Interviewer: The target is an archaeal nucleoside-diphosphate kinase: MEFTFVYIKPDAVSRKVAHDVLQDLLDNGIEILRIKVKKMSLEEAEKLYEMHKGKDFYEALLKYVTSDKVVLMKAYGKNIVKRVREVIGATDPSKAKEGTIRRKYGIGLKDGIIYNAIHAADSIENAEREAKIFFEY

The starting binder is an antibody Fv: VH: QVQLVQSEAEVKKPGSSVKVSCKASGGTFSIYTVSWVRQAPGQGLEWMGGIFTFLGIANYAQKFQGRVTITADKSTSTAYMELSSLRSEDTAVYYCARADYDYEDKRFIQYGYWGQGTLVTVSS VL: DIQMTQSPSSLSASVGDRVTITCRASQSNNGPLNWYQQKPGKAPKLLIYANNKLQSGVPSRFSGSGSGTDFTLTISSLQPEDFATYYCQQRFIGTRTFGQGTKVEIK

Modelled complex:
Amino acid sequence: MEFTFVYIKPDAVSRKVAHDVLQDLLDNGIEILRIKVKKMSLEEAEKLYEMHKGKDFYEALLKYVTSDKVVLMKAYGKNIVKRVREVIGATDPSKAKEGTIRRKYGIGLKDGIIYNAIHAADSIENAEREAKIFFEY
Amino acid sequence: QVQLVQSEAEVKKPGSSVKVSCKASGGTFSIYTVSWVRQAPGQGLEWMGGIFTFLGIANYAQKFQGRVTITADKSTSTAYMELSSLRSEDTAVYYCARADYDYEDKRFIQYGYWGQGTLVTVSS
Amino acid sequence: DIQMTQSPSSLSASVGDRVTITCRASQSNNGPLNWYQQKPGKAPKLLIYANNKLQSGVPSRFSGSGSGTDFTLTISSLQPEDFATYYCQQRFIGTRTFGQGTKVEIK
């Protein structure tokens, strides 16, 4: 049994659809171990997206993810990293499969930022790294 | 085991407002969603709106936009629905329903809790 | 706004009968559909969520199916406690919509 890190992004929160995104996770059988709501600090955003430092969109990305409250979660279960990514769909909402969260609630790419409603860790290693930023070990 | 207890039945005059409460007991949950659903006599269920209490964000059915306000007070585990400019057709039983995060099981597994309903009668 | 239309509005059945209730959305969407049971004077009770998933504690004689615009609740062998009104509800982005209900009565 493993865990993953998931967060509902500011664009979903500001559009008042965070509840629907959370319900879709639950309806797909995703078990949530930890959950909290906060506005991400600049320091937390820098740690989360450290692999993007130096890219043209980096400062805009930090501004975006710190712009409103987010819903931070640890999800738990067998193959949960892969399962959550299947539920949320492809990074680009226009290429996400029908029925996935990003297809339903994602907006798309604008000015180098992808507004796709939700983030999930892409590997077990990243799930551990990302969760440690926001949750006690 | 979460129990939802709603405020008592009310009789109201047209043009006034009503505020119905929905208090949770039997648990200590801080993360929940609350929906409000009404049922006129002999009629079906009608969704009015809901609130994600953790964010303080409410959504409303288009029919009630501008007349309904849904709020929550986390310190008292109580949600509220206020309906203004009451008409005789607003006579109905008003239900709250919640989905809660269970901190003991560390899962979001309990939802669909319903209050007992509150009859609001609007008559001149 | 999406409308949900249930069929039939009411039906009479005997214990042991197979009962089928349909729910049709006015347009196709990918929102999950739930089924609720309501007995007189009582709050609704969730039976089926996400089209076809059985809520914990609900008997296996209840099942849901369908996608797109057409959804079905089936009771494989009706029991005395199943005489009630049944509602579908589809969740859309930011909103929810109930069907008008189907009353199941004893024959």

How does it sit?

Designer: In CDR-H2, H:F52, H:F54, H:L55 and H:I57 cover a largely hydrophobic patch including A18, L22, V37 and V71. In CDR-L3, L:R91 forms salt bridges with the helix acids D20, D24 and D27. H: and L: mark the heavy and light chains, each numbered sequentially, and unprefixed residues are the target's. All structures and binding effects here are computed predictions, not experimental measurements. Each candidate is compared with the template, the best design so far.

Interviewer: What does H:T33V/H:D102S/H:K106E/H:R107K do?

Designer: It is predicted to bind worse. In the template, H:T33 rests against H19 and H:K106 against L33, while the other two make no lasting contact. The candidate cannot be placed reliably, so the cause is unclear.

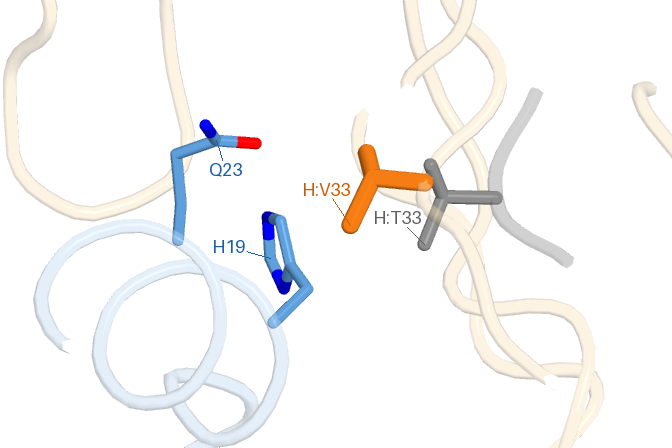
H:T33V near H19 and Q23, with the old side chain gray, the new one orange and target residues blue. Only one of the repeated predictions is pictured each time, with dashes for its possible hydrogen bonds; the text follows the consensus of the predictions, so the two can differ.

Interviewer: And just H:T33V/H:K106E?

Designer: Also a predicted loss, again with an uncertain placement. Valine removes a hydroxyl beside H19, and glutamate reverses a charge beside L33. Either could be responsible.

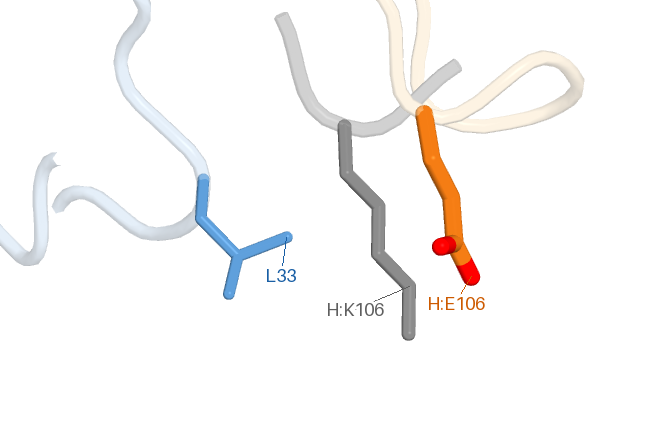
H:K106E beside L33.

Interviewer: What about H:F29Y/L:G31N?

Designer: That is predicted to bind better and becomes the template. L:G31 only grazed K104, whereas asparagine has an amide that hydrogen-bonds to it. Position H:29 makes no consistent contact with either ring. The new bond is a plausible explanation, though the mutations arrive together.

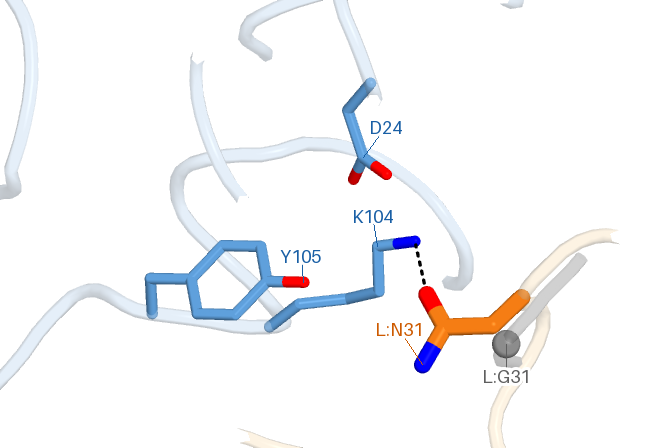
L:G31N with D24, K104 and Y105.

Interviewer: How does H:T33V/L:N31G fare?

Designer: It is predicted to bind far worse, with no dependable binding arrangement. It removes the amide that reached K104 and alters the threonine against H19. H:T33V recurs in these losses, but never alone, so it is only a suspect.

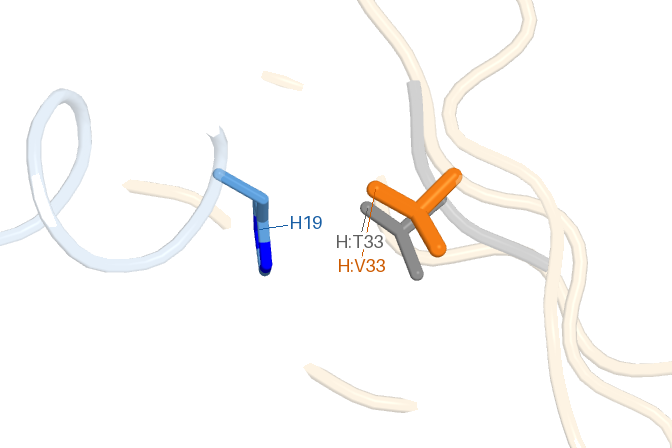
H:T33V beside H19.

Interviewer: And H:I31M/H:F54W/L:N31L/L:R91H?

Designer: A large predicted loss. H:I31 lay against I35, and H:F54 against I35, K36 and V37. Leucine cannot keep the side-chain bond to K104, and histidine, shorter and mostly neutral, is a poor substitute for arginine among three aspartates. With the placement uncertain, these remain possible causes.

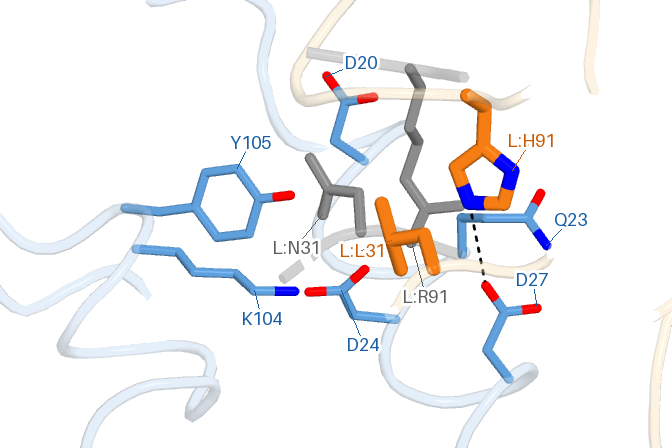
L:R91H and L:N31L with D20, Q23, D24, D27, K104 and Y105.

Interviewer: What happens with H:A58T?

Designer: It is predicted to bind far better and is carried forward. Alanine hardly reached K16; with threonine, the binder's backbone hydrogen-bonds to it. The branched side chain may favor a backbone shape that presents this bond. The gain comes even though L:R91 loses its bridge to D20 and L:R96 its bond to H19.

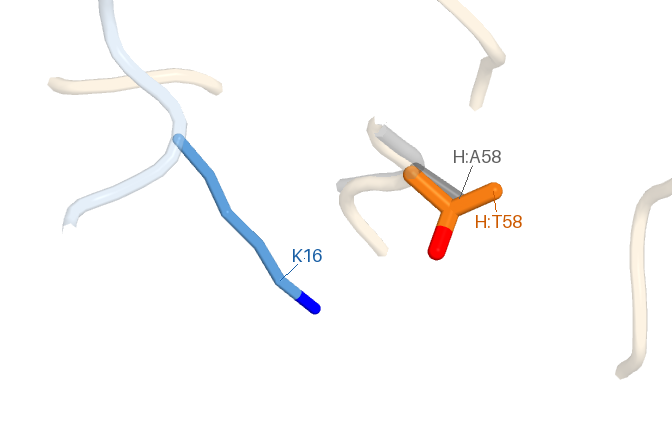
H:A58T beside K16.

Interviewer: What about H:I57L/H:Q110E?

Designer: This pair is predicted to bind worse. The binder shifts, and position H:57 trades K16 for A18, V37 and V71, while H:110 still hydrogen-bonds to Q23. Those are sensible neighbors for leucine, but H:I31 and H:F54 both leave I35, which may outweigh them.

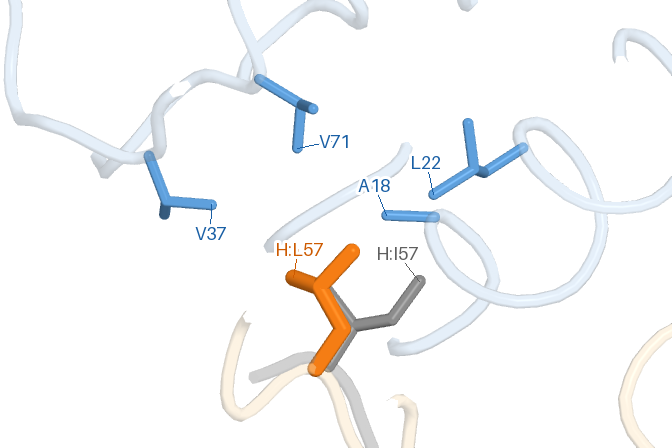
H:I57L with A18, L22, V37 and V71, the old binder overlaid on the new pose.

Interviewer: And L:R91N?

Designer: The predicted loss is large. Arginine lay along Q23 and bridged D24 and D27; asparagine only brushes Q23. The binder also moves, and H:F54 leaves K36 and V37. This single mutation suggests that the acidic helix needs a long, positively charged partner.

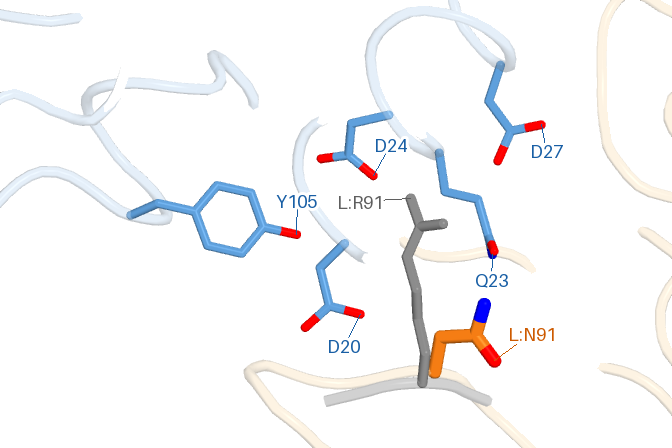
L:R91N with D20, Q23, D24, D27 and Y105.

Interviewer: What comes of H:N59D/H:F108V?

Designer: Predicted binding is far worse. H:N59 bonded to the backbone of K16; aspartate bonds to H19 instead and brings negative charge close to D20. The H:F108 ring covered L22, Q23 and L26, whereas the smaller valine holds no contact. H:T58 also loses its bond to K16. Repulsion and lost packing could both contribute.

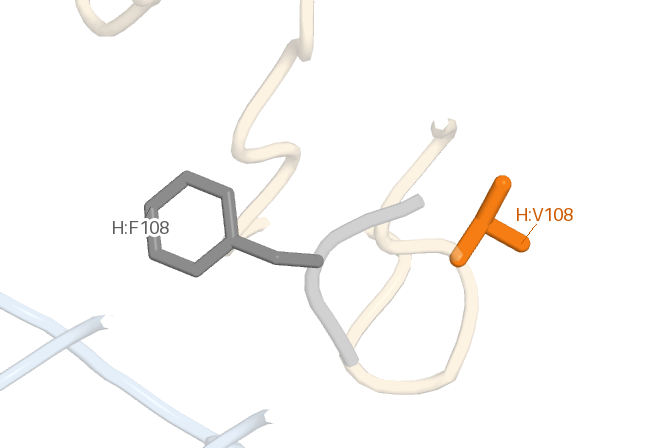
H:F108V, the old binder overlaid on the new pose, with no target residue near enough to draw.

Interviewer: How about H:F52M/L:N31H?

Designer: It is predicted to bind much worse, which the local contacts do not explain. Methionine keeps H19 and adds L22, and histidine preserves the bond to K104. Elsewhere, H:F54 loses K36 and V37, so perhaps the rigid ring at H:52 helps seat the loop.

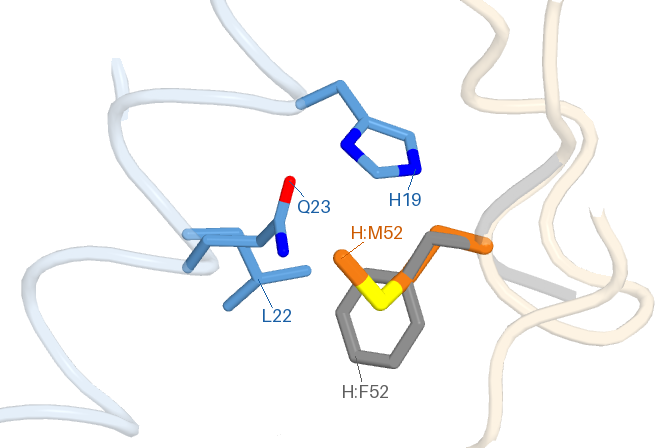
H:F52M with H19, L22 and Q23, the old binder overlaid on the new pose.

Interviewer: What does H:Q110E do alone?

Designer: It gives a predicted loss. Glutamate hydrogen-bonds to Q23 just as glutamine did. H:R107 and H:F108 gain contact with D27, while H:T33 leaves H19 and H:F54 leaves K36. That exchange offers no clear reason for the result.

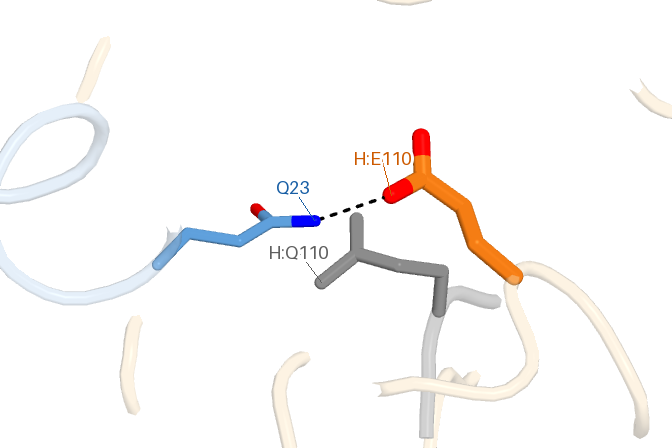
H:Q110E beside Q23.

Interviewer: And H:L55R?

Designer: That candidate is predicted to bind far worse. Leucine nestled among V13, V37, K69 and V71. Arginine instead lies against I35 and bonds to its backbone as the binder shifts. A charged group probably suits the valine-rich patch poorly, and the new bond does not appear to compensate.

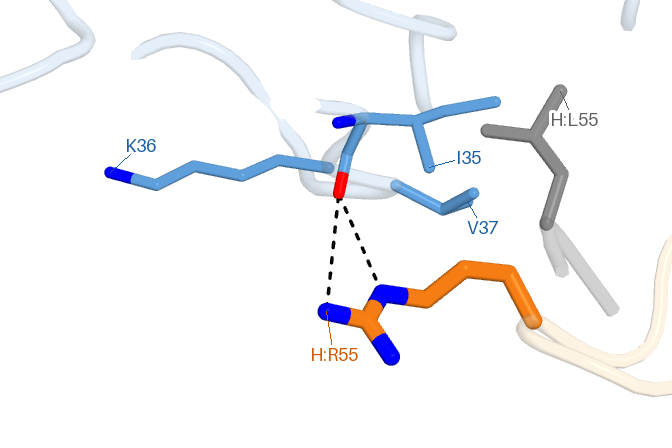
H:L55R with I35, K36 and V37, the old binder overlaid on the new pose.

Interviewer: What about H:L55I/H:I57L/H:K106G/H:Q110E?

Designer: A predicted gain, and all four enter the template. The binder resettles, with H:I55 on I35 and V37, H:L57 moving from K16 to A18 and H19, and H:F52 adding L22 and Q23. H:E110 keeps the bond to Q23. Position H:106 gives up a salt bridge with E31, and the glycine lightly skims L26 through G29, perhaps letting the loop approach more closely. Since H:I57L/H:Q110E was a predicted loss, H:L55I, H:K106G or both make the difference. A mutation's value can depend on its companions.

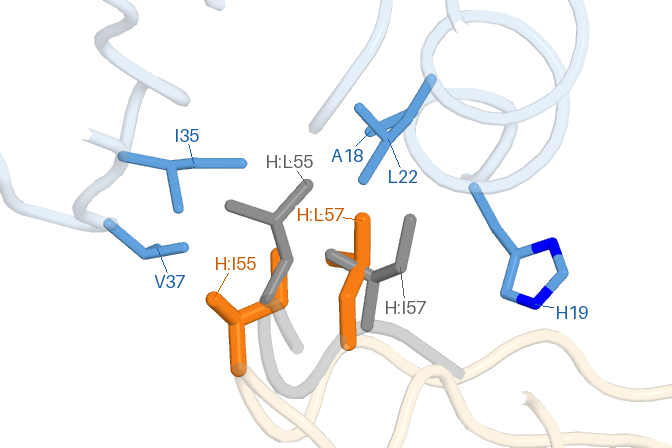
H:L55I and H:I57L with A18, H19, L22, I35 and V37, the old binder overlaid on the new pose.

Interviewer: How does H:I31R/L:N30S do?

Designer: It is predicted to bind better and becomes the template. H:I31 rested on L26, while arginine hydrogen-bonds to the backbone of I32. L:N30 had no lasting contact by now, and serine just grazes G99 and K104. Arginine's reach to a strand-edge backbone may explain the gain, though serine's share is unknown.

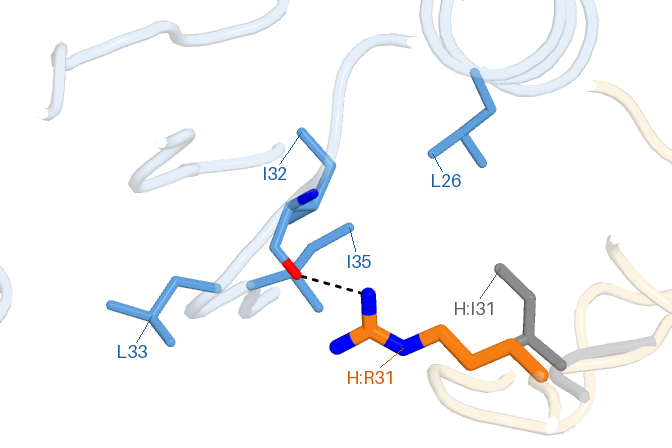
H:I31R with L26, I32, L33 and I35.

Interviewer: And H:Y101S?

Designer: Here the prediction is a loss. Tyrosine both leaned on L26 and bonded to its backbone; serine keeps a hydroxyl but seems too short for either job. The backbone bond between H:G106 and G29 also disappears, suggesting that the ring helps position CDR-H3.

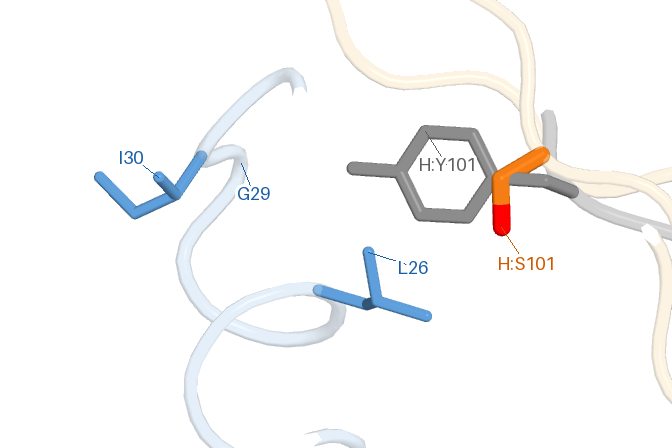
H:Y101S with L26, G29 and I30.

Interviewer: What about H:F52G/L:R91L?

Designer: It is predicted to bind far worse, and no reliable placement emerges. Glycine removes the ring that covered H19, L22 and Q23, and leucine removes the charge that paired with D24 and D27. Either could be costly.

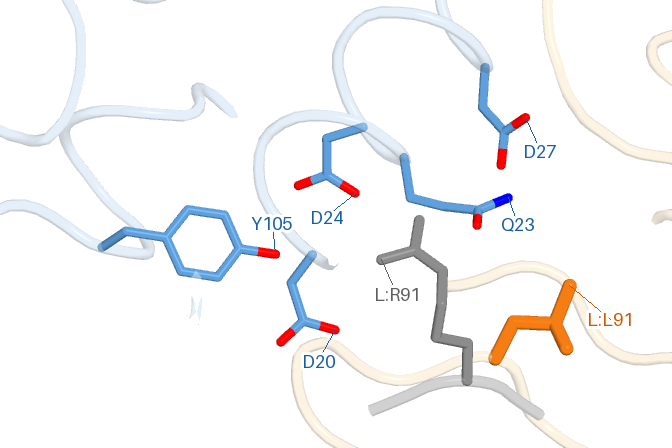
L:R91L with D20, Q23, D24, D27 and Y105, the candidate overlaid on the template's pose.

Interviewer: And H:G50P/H:I55L/H:F108D/L:R96S?

Designer: That is a large predicted loss, with the arrangement unresolved. Proline constrains a position that skimmed H19, leucine reshapes the contact with I35, and serine shortens the side chain that bonded to Q23. Aspartate replaces a ring on L26 with negative charge near D27. That looks unfavorable, but no single mutation can be blamed.

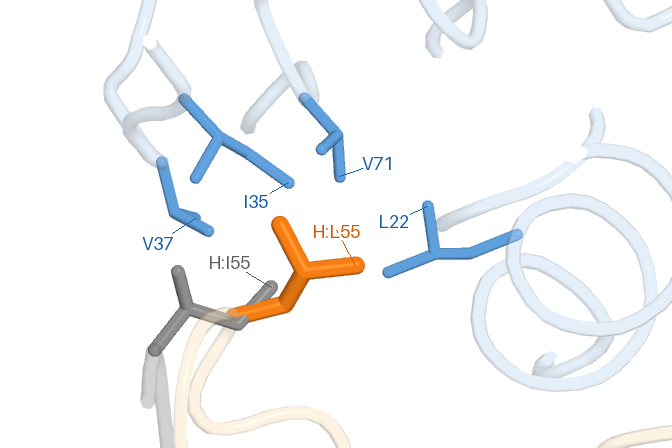
H:I55L with L22, I35, V37 and V71, the candidate overlaid on the template's pose.

Interviewer: Which design comes out best overall?

Designer: The one carrying H:F29Y/H:I31R/H:L55I/H:I57L/H:A58T/H:K106G/H:Q110E/L:N30S/L:G31N. It is predicted to bind far better than the start, with a confidently modelled interface.

Its sequence is: VH: QVQLVQSEAEVKKPGSSVKVSCKASGGTYSRYTVSWVRQAPGQGLEWMGGIFTFIGLTNYAQKFQGRVTITADKSTSTAYMELSSLRSEDTAVYYCARADYDYEDGRFIEYGYWGQGTLVTVSS VL: DIQMTQSPSSLSASVGDRVTITCRASQSNSNPLNWYQQKPGKAPKLLIYANNKLQSGVPSRFSGSGSGTDFTLTISSLQPEDFATYYCQQRFIGTRTFGQGTKVEIK

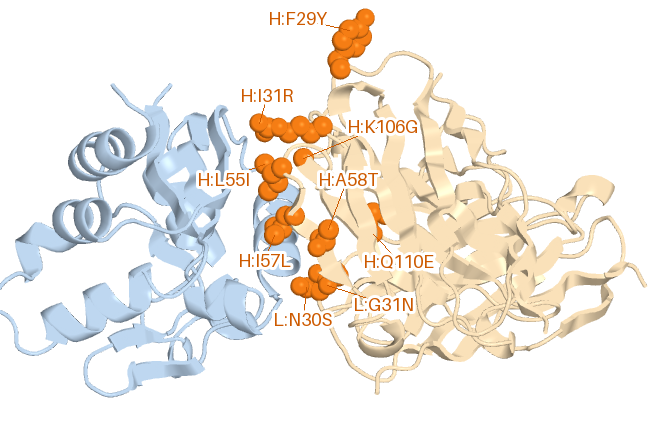
The final complex, with the target pale blue, the binder pale orange and side chains that differ from the start as orange spheres.

Interviewer: So what does this target want from a binder?

Designer: The predictions favor a long positive side chain at L:91 facing D24 and D27, with hydrophobic cover alongside. That means an aromatic H:F52 over H19, L22 and Q23, H:F54 and H:I55 on I35, H:L57 near A18, and the rings of H:Y101 and H:F108 on L26.

They also favor threonine at H:58 and hydrogen bonds around that cover: H:N59 to D20, L:R96 to Q23, and H:R31 and H:G106 to the backbones of I32 and G29. Mutations kept as a group are best supported as a group.

They argue against removing the charge at L:91, putting arginine at H:55 or shrinking H:Y101. Less certainly, since these come only in combinations, they argue against H:T33V, losing the rings at H:52 and H:108, and placing aspartate at H:59 or H:108, close to the target's own acids.